Tuning a minibinder against adenine phosphoribosyltransferase

The target was adenine phosphoribosyltransferase from a Chloroflexota bacterium: MIMDIKSYIRYVDNYPSSGILFRDITPLIYSPKVFKYIIDKLCDHINPSEIDVICSIDSRGFIFGAPVSYKLSIPFVLLRKKGKLPPDVYSSNYQLEYGSSTLELSRNLVSINSNVALIDDLLATGGSALAANDLISKSGSLVKNFLFVIELLELNGRKKLPKNSNVFTVVED

The starting design was a 67-residue, three-helix minibinder: DDDGLLSSTRMQVLFMEMMDHVEDQLDDEQKRRLIRRFDDAVTALGGKVTKKQQIEQFDAALEKVKQ

In silico complex, binder last:
């Protein structure tokens, strides 16, 4: 049975400002059946015999990555914004449509030659996912799976991700 | 994406990036004032903007809030 996840997203026009369409995902995590369905779908696309580590991007990615890590009994690693992790870290600076940002990964958490599944809430432009990929590569490991709850199709972020990686999204918006 | 008017989805994504950049620089009162000034500016432009316009109006609002 396929659940209509998109129907649970609350769309608010002109919020918080004129011209903006706000996508409120609170109903996705508030409803136990919807949240369980989302987590189960993400888990179905991760092979526990092939994936060594789950990584998620600060901070909304943690909401989905942590339950997947728990259910599959796979280690969970946080990718955090600059200055949020104690030293020592790998870091990656990435360009956004507005300015730049930095993600950090603690050294010595992801062993060399690990296969990583990256989980985040949203695939938009793909910029943060690429930055996360760069961090994992710097640690000597590989992102085999990119998984997202929501894909914003018009931003074409999927096209920016490595061609030889597996990309899964629970709902296309 | 360059000089054309942004869709409401693209405005959202850009806005999220913009607010994320100021998250650690502003308190809640300043963020609320920033959003209000930005909203007023976009409304004055007709409610739709190009990427360049959105960035310019956000930066102008941010400058005012930090003064």
């Amino acid at each position: 049975m396929i659940m209509d996840i998109k129907s649970y997203i609350r769309y608010v026009d002109n919020y918080p400002s004129s011209g903006i369409l706000f996508r409120d995902i609170t109903p996705l995590i508030y409803s136990p059946k919807v949240f369980k369905y989302i987590i189960d779908k993400l888990c179905d696309h991760i092979n526990p015999s092939e994936i060594d580590v789950i990584c998620s991007i600060d901070s909304r990615g943690f909401i989905f990555g942590a339950p997947v890590s728990y259910k599959l009994s796979i280690p969970f690693v946080l990718l955090r914004k600059k200055g949020k992790l104690p030293p020592d870290v790998y870091s990656s600076n990435y360009q956004l449509e507005y300015g730049s940002s930095t993600l950090e990964l603690s050294r010595n958490l992801v062993s060399i030659n690990s296969n990583v599944a990256l989980i985040d809430d949203l695939l938009a432009t793909g910029g943060s996912a690429l930055a996360a990929n760069d961090l994992i590569s710097k640690s000597g490991s590989l992102v085999k799976n990119f998984l997202f709850v929501i894909e914003l199709l018009e931003l074409n972020g999927r096209k920016k991700l490595p061609k030889n990686s597996n990309v899964f999204t629970v709902v296309e918006d | 994406d360059d000089d054309g008017l942004l869709s409401s989805t693209r405005m959202q994504v850009l806005f999220m990036e913009m607010m994320d950049h100021v998250e650690d620089q502003l308190d809640d009162e300043q963020k609320r004032r920033l959003i209000r000034r930005f909203d007023d500016a976009v409304t004055a432009l007709g409610g739709k903007v190009t990427k360049k316009q959105q960035i310019e109006q956000f930066d102008a609002a941010l400058e005012k809030v930090k003064q």

The site was mostly loops. The binder's first helix ran past target I20, L21, R23 and E154, its second met the target loop from P16 to S18, and its first and third both touched target Y98. All structures and binding outcomes here were computed, and none was measured.

The first trial made the changes S8T/D20Q, and predicted affinity held steady. Binder residue 8 lost its backbone hydrogen bond to target L21 but added contact with G19. Binder residue 20 traded a salt bridge to target K81 for hydrogen bonds to Y94 and S101, so gains may have offset losses.

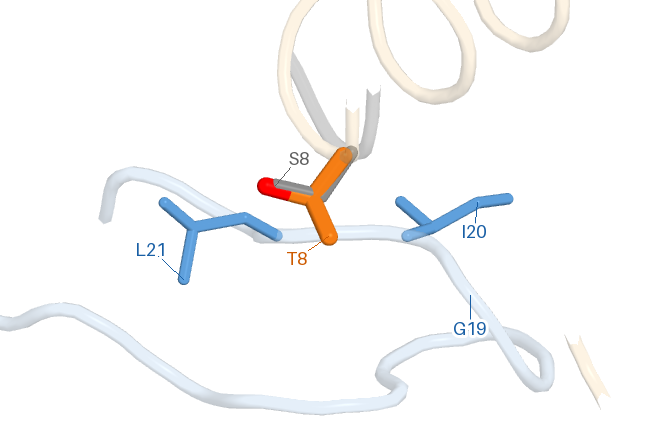
S8T beside target G19, I20 and L21, with the old side chain gray, the new one orange and target residues blue. Here and below, any dashes link polar atoms that lie close in one sampled model; the text follows the consensus of the predictions, so the two can differ.

The S8P/H21V variant's affinity probably rose above that of the start. Proline, which often suits the beginning of a helix, preserved serine's contacts with target L21. Valine gave up histidine's hydrogen bond to the target S100 backbone but offered Y98 a nonpolar neighbour. Either could have helped, and both entered the current lead.

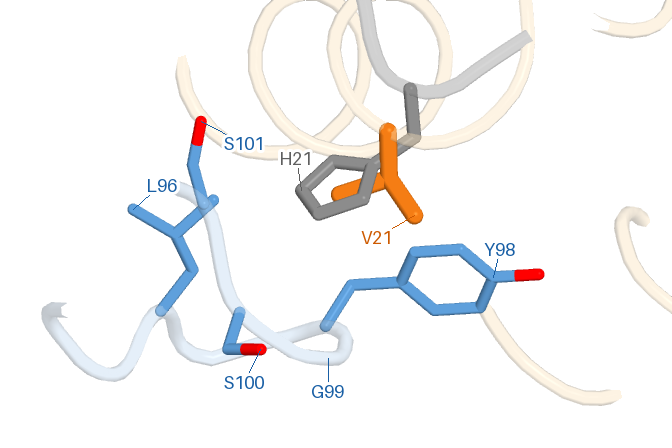
H21V with target L96, Y98, G99, S100 and S101.

Modelled with the target, M18F/D39L seemed a much weaker binder. Phenylalanine still lay against target Y98, but leucine lost aspartate's hydrogen bonds to S17 and S18. Binder I35, F38 and V42 also lost their hold on that loop, suggesting that the second helix had loosened.

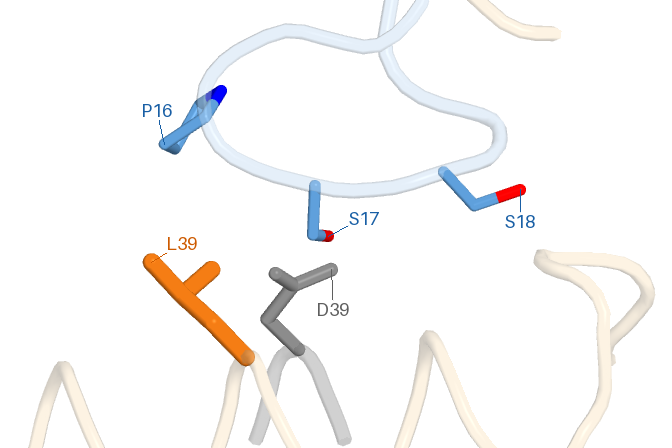
D39L with target P16, S17 and S18.

With E56Q, predicted affinity stayed level. This third-helix position made no lasting contact with the target, charged or neutral.

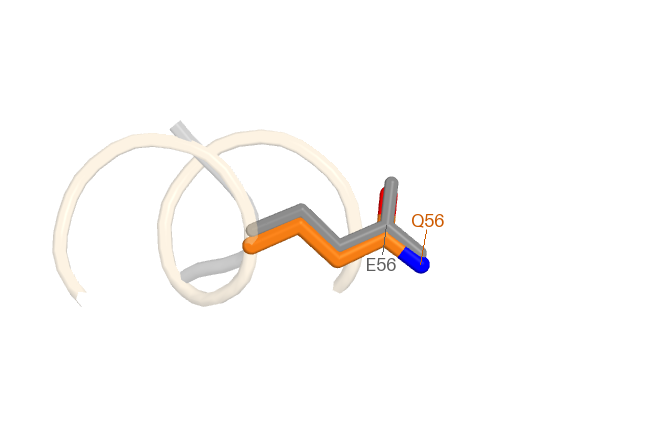
E56Q, with no target residue near enough to draw.

The K66L variant probably matched the current lead. Near the binder's C-terminus, neither lysine nor leucine engaged the target.

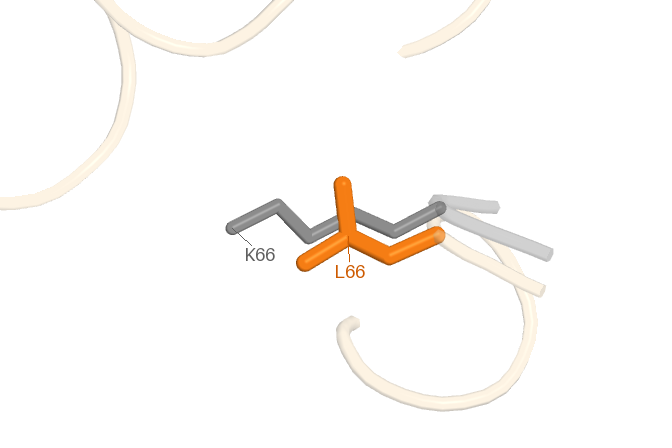
K66L, with no target residue in range.

In the model, M18R/T43V appeared to bind far more weakly. Methionine had nestled against target Y98, whereas arginine only grazed it, and binder V21 lost the ring too. Binder residue 43 merely brushed target S18 before and after.

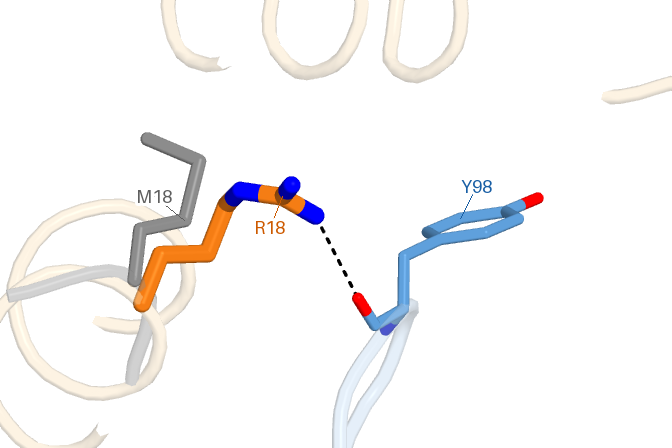
M18R beside target Y98.

The next trial made T43V alone, and predicted affinity held steady. Valine remained at the fringe of target S18. This pointed to M18R as the source of the previous loss, plausibly because a charged side chain fitted poorly in the largely nonpolar cluster around target Y98.

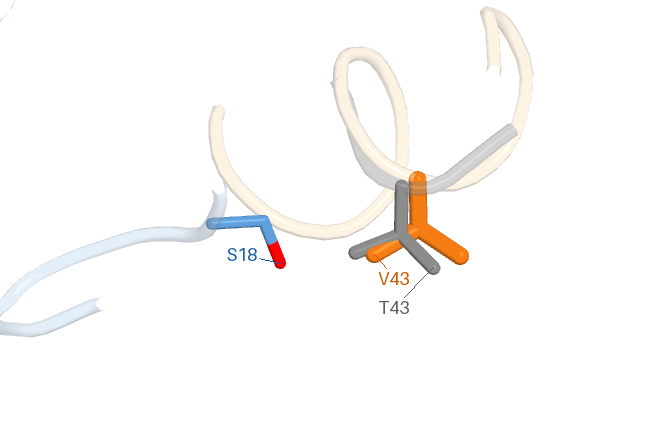
T43V beside target S18.

The affinity of M11T/M18Y probably sank far below the current lead's. Threonine still touched target G19 and I20, and tyrosine still touched Y98, although binder E17 lost its hydrogen bond to the target E97 backbone. These contacts did little to explain so large a drop. A rigid ring may fit position 18 less well than flexible methionine, but neither aromatic was tried alone.

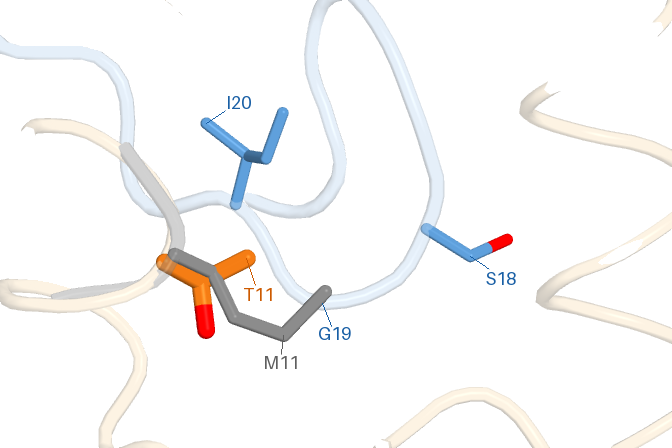
M11T with target S18, G19 and I20.

F15E, modelled in the complex, was seemingly a weaker binder. The first-helix phenylalanine had covered target P16 and I20, while glutamate reached only I20. Both target residues are nonpolar, so they presumably prefer a broad ring to a carboxylate that is costly to strip of water.

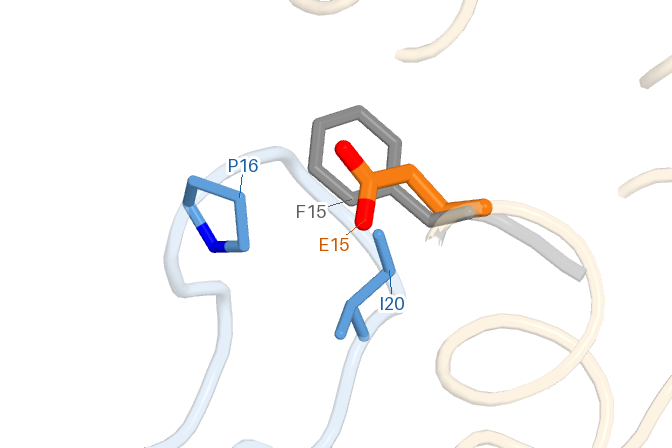
F15E with target P16 and I20.

With T9W/D39L, predicted affinity fell sharply. Tryptophan reached target I9, I150, L152 and D173, but lost threonine's hydrogen bond to R23 and its contact with E154. Nearby, binder P8 lost its backbone bond to target L21, as though the bulk had displaced the helix. Leucine again removed the hydrogen bonds to target S17 and S18, so either change could have been costly.

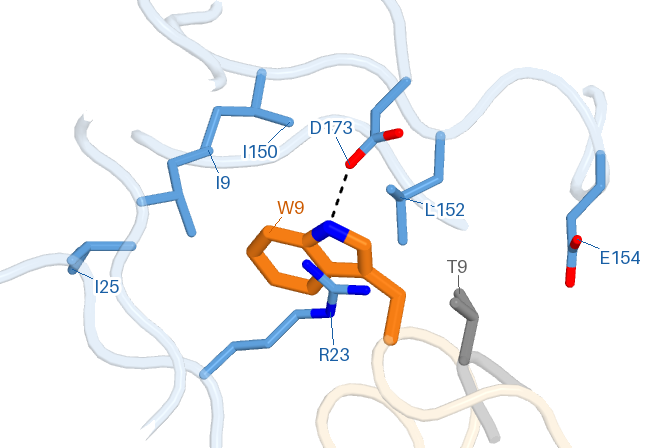
T9W among target I9, R23, I150, L152, E154 and D173.

The S7N/L62M variant probably stayed level with the current lead. Just before the first helix, asparagine took over serine's hydrogen bond to target E154. In the third helix, methionine only skimmed target Y98, as leucine had.

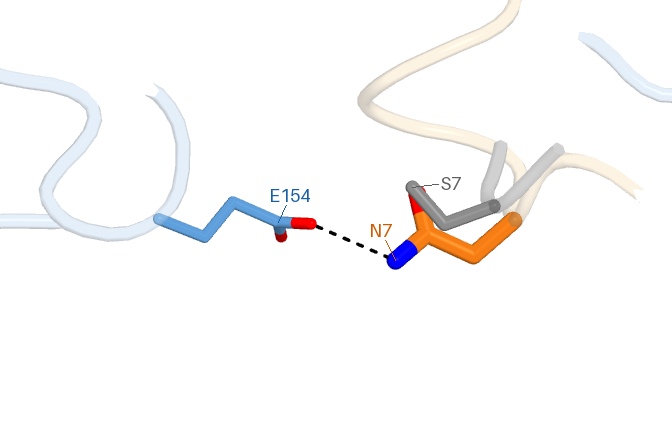
S7N beside target E154.

T9V/V21N looked a far weaker binder in the model. Valine has nearly threonine's shape but no hydroxyl, and it lost target R23 while keeping E154. Asparagine still touched target Y98 and added a hydrogen bond to its backbone. The missing hydroxyl was a plausible cause, though greater polarity beside Y98 may have contributed.

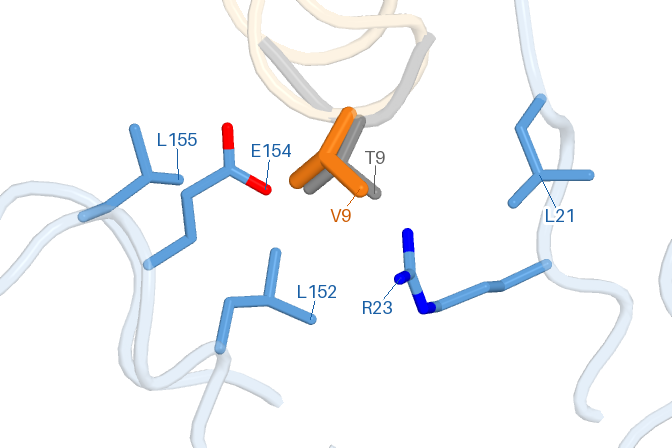
T9V with target L21, R23, L152, E154 and L155.

After P8G, predicted affinity was about unchanged. Glycine kept the backbone hydrogen bond to target L21 without any side-chain packing. The proline ring thus seemed dispensable, hinting that H21V mattered more in the earlier gain.

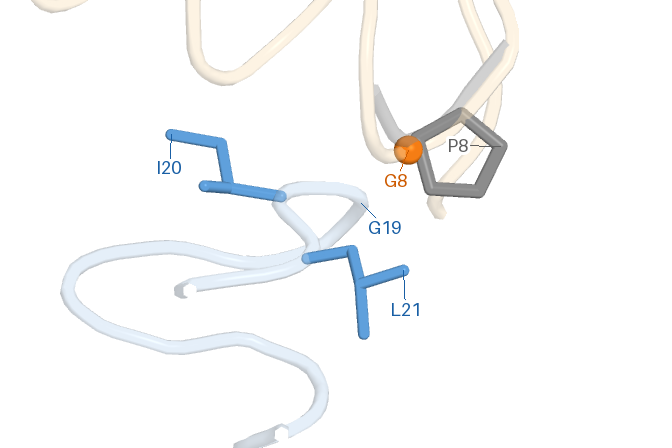
P8G with target G19, I20 and L21.

The P8I/M11S variant's affinity probably dropped far below the current lead's. Isoleucine lost the backbone bond to target L21, small serine scarcely reached G19 and I20, and binder T9 lost packing against target R23 and E154. Since S8T/D20Q had tolerated losing that same bond, the lost nonpolar cover from methionine was a reasonable, if unproven, suspect.

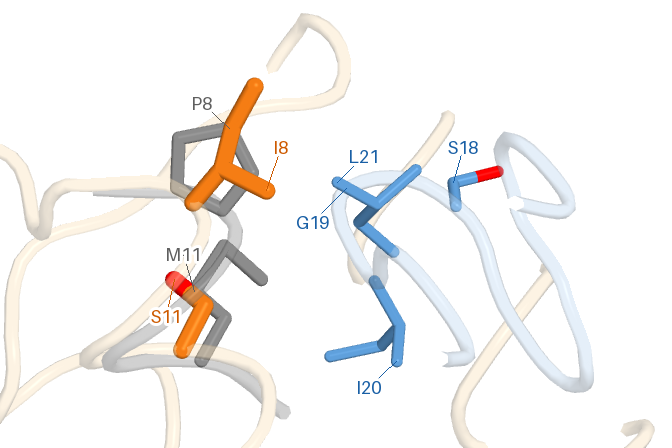
P8I and M11S with target S18, G19, I20 and L21.

Modelled with the target, Q12N was seemingly a stronger binder. The shorter amide still rested on target I20 and L21 but gave up glutamine's hydrogen bond to R23. The contacts did not explain the gain. This variant became the current lead.

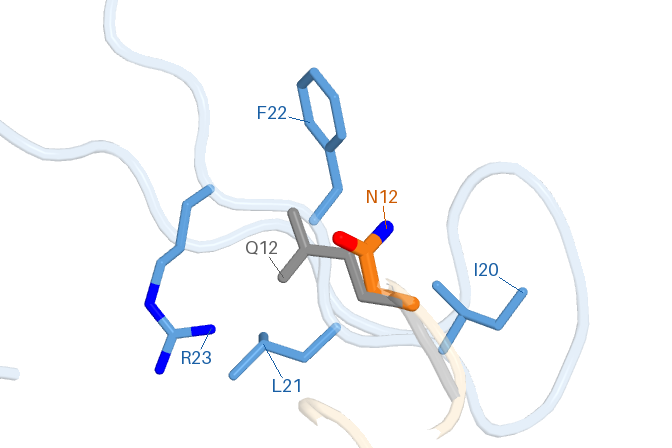
Q12N with target I20, L21, F22 and R23.

With D1N, predicted affinity held steady. Neither residue at the binder's N-terminus kept a stable contact with the target.

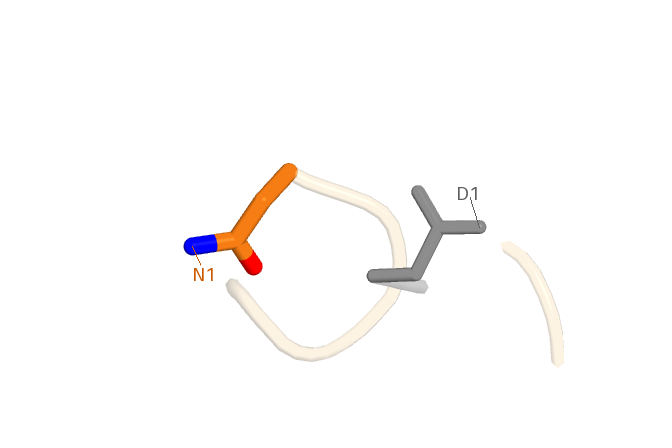
D1N, with the old binder laid onto the new pose and no target residue in range.

The M16E/R37L variant's affinity probably rose above the current lead's. Methionine had found no consistent partner, whereas glutamate formed a salt bridge from the first helix to target R60. Binder residue 37 stayed off the interface, and binder D39 gained a hydrogen bond to target S17. The new charge pair was the likeliest explanation, though it was not tested separately. Both changes were carried forward.

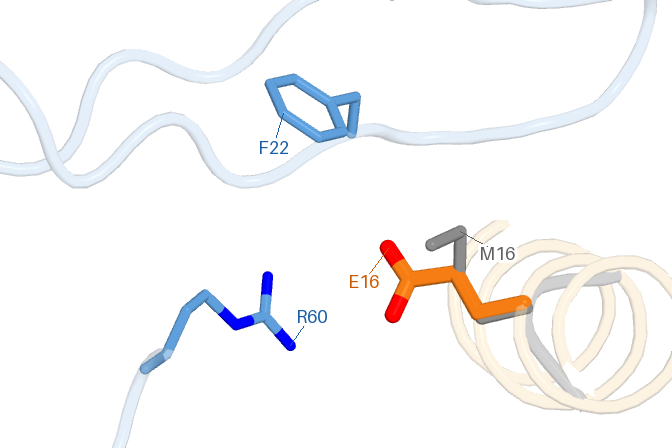
M16E with target F22 and R60.

P8W/E17Y was, by prediction, a far weaker binder. Proline had sat against target L21, while glutamate had touched L96 and hydrogen-bonded to the E97 backbone, despite that residue's like charge. The variant could not be placed reliably on the target, so its contacts were unknown and crowding by the large rings remained a guess.

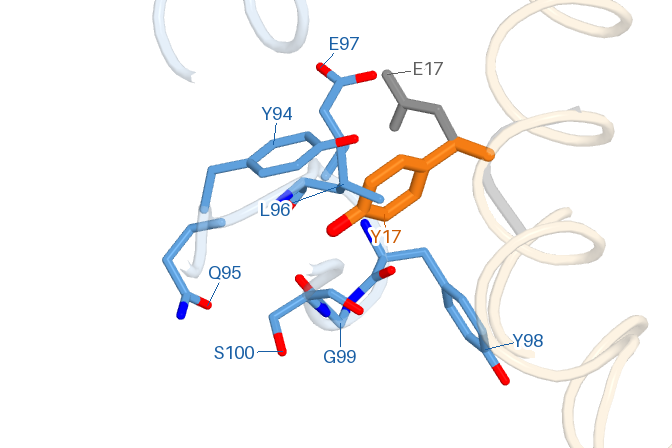
E17Y near target L96, E97 and Y98, with the variant laid onto the earlier design's pose.

With K51V, predicted affinity stayed level. The third-helix lysine had formed a salt bridge with target E97, which valine hardly reached. That charge pair apparently added little, and the current lead stood.

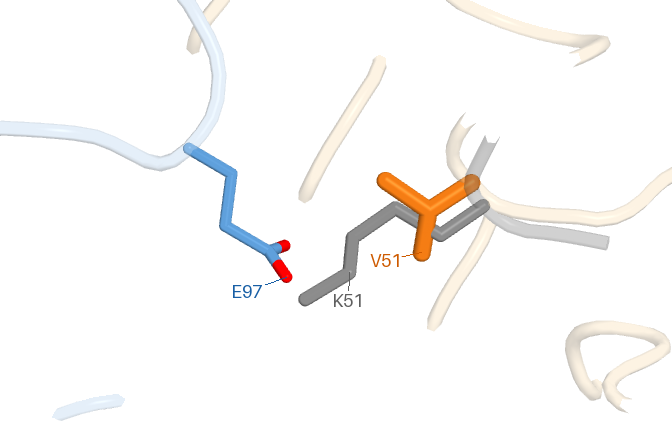
K51V beside target E97.

The best design carried S8P/Q12N/M16E/H21V/R37L. It had a confidently modelled interface and was predicted to bind far better than the start: DDDGLLSPTRMNVLFEEMMDVVEDQLDDEQKRRLIRLFDDAVTALGGKVTKKQQIEQFDAALEKVKQ

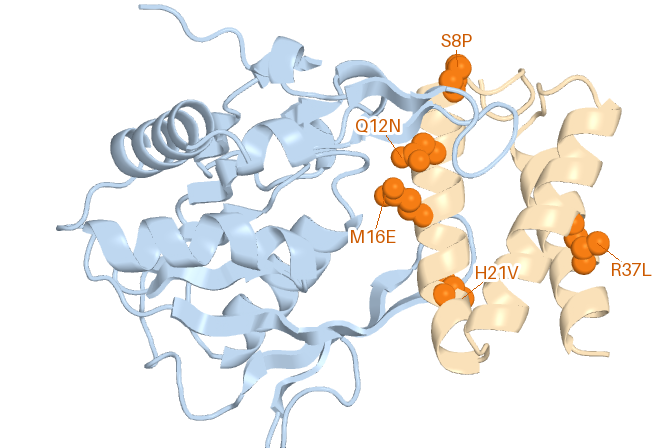
The final complex, with the target pale blue, the binder pale orange and side chains that differ from the start as orange spheres.

For this target, the predictions favor nonpolar cover in two places. Binder M11 and F15 shield the target's P16 to I20 stretch, while binder M18 and V21, joined by I55 and F58, surround target Y98. They also favor well-placed polar groups on the binder: the T9 hydroxyl for target R23, D39 for target S17 and S18, an acid at 16 for target R60, and asparagine over glutamine at 12. Position 8 accepts small residues or proline, while the changes tried at 1, 7, 43, 51, 56, 62 and 66 made little difference.

The clearest things to avoid, by prediction, are glutamate at binder position 15 and arginine at 18. Judging only from paired changes, the models also disfavor small polar residues at 11, aromatics at 8, 17 or 18, asparagine at 21, and losing the hydrogen-bonding side chains at 9 and 39.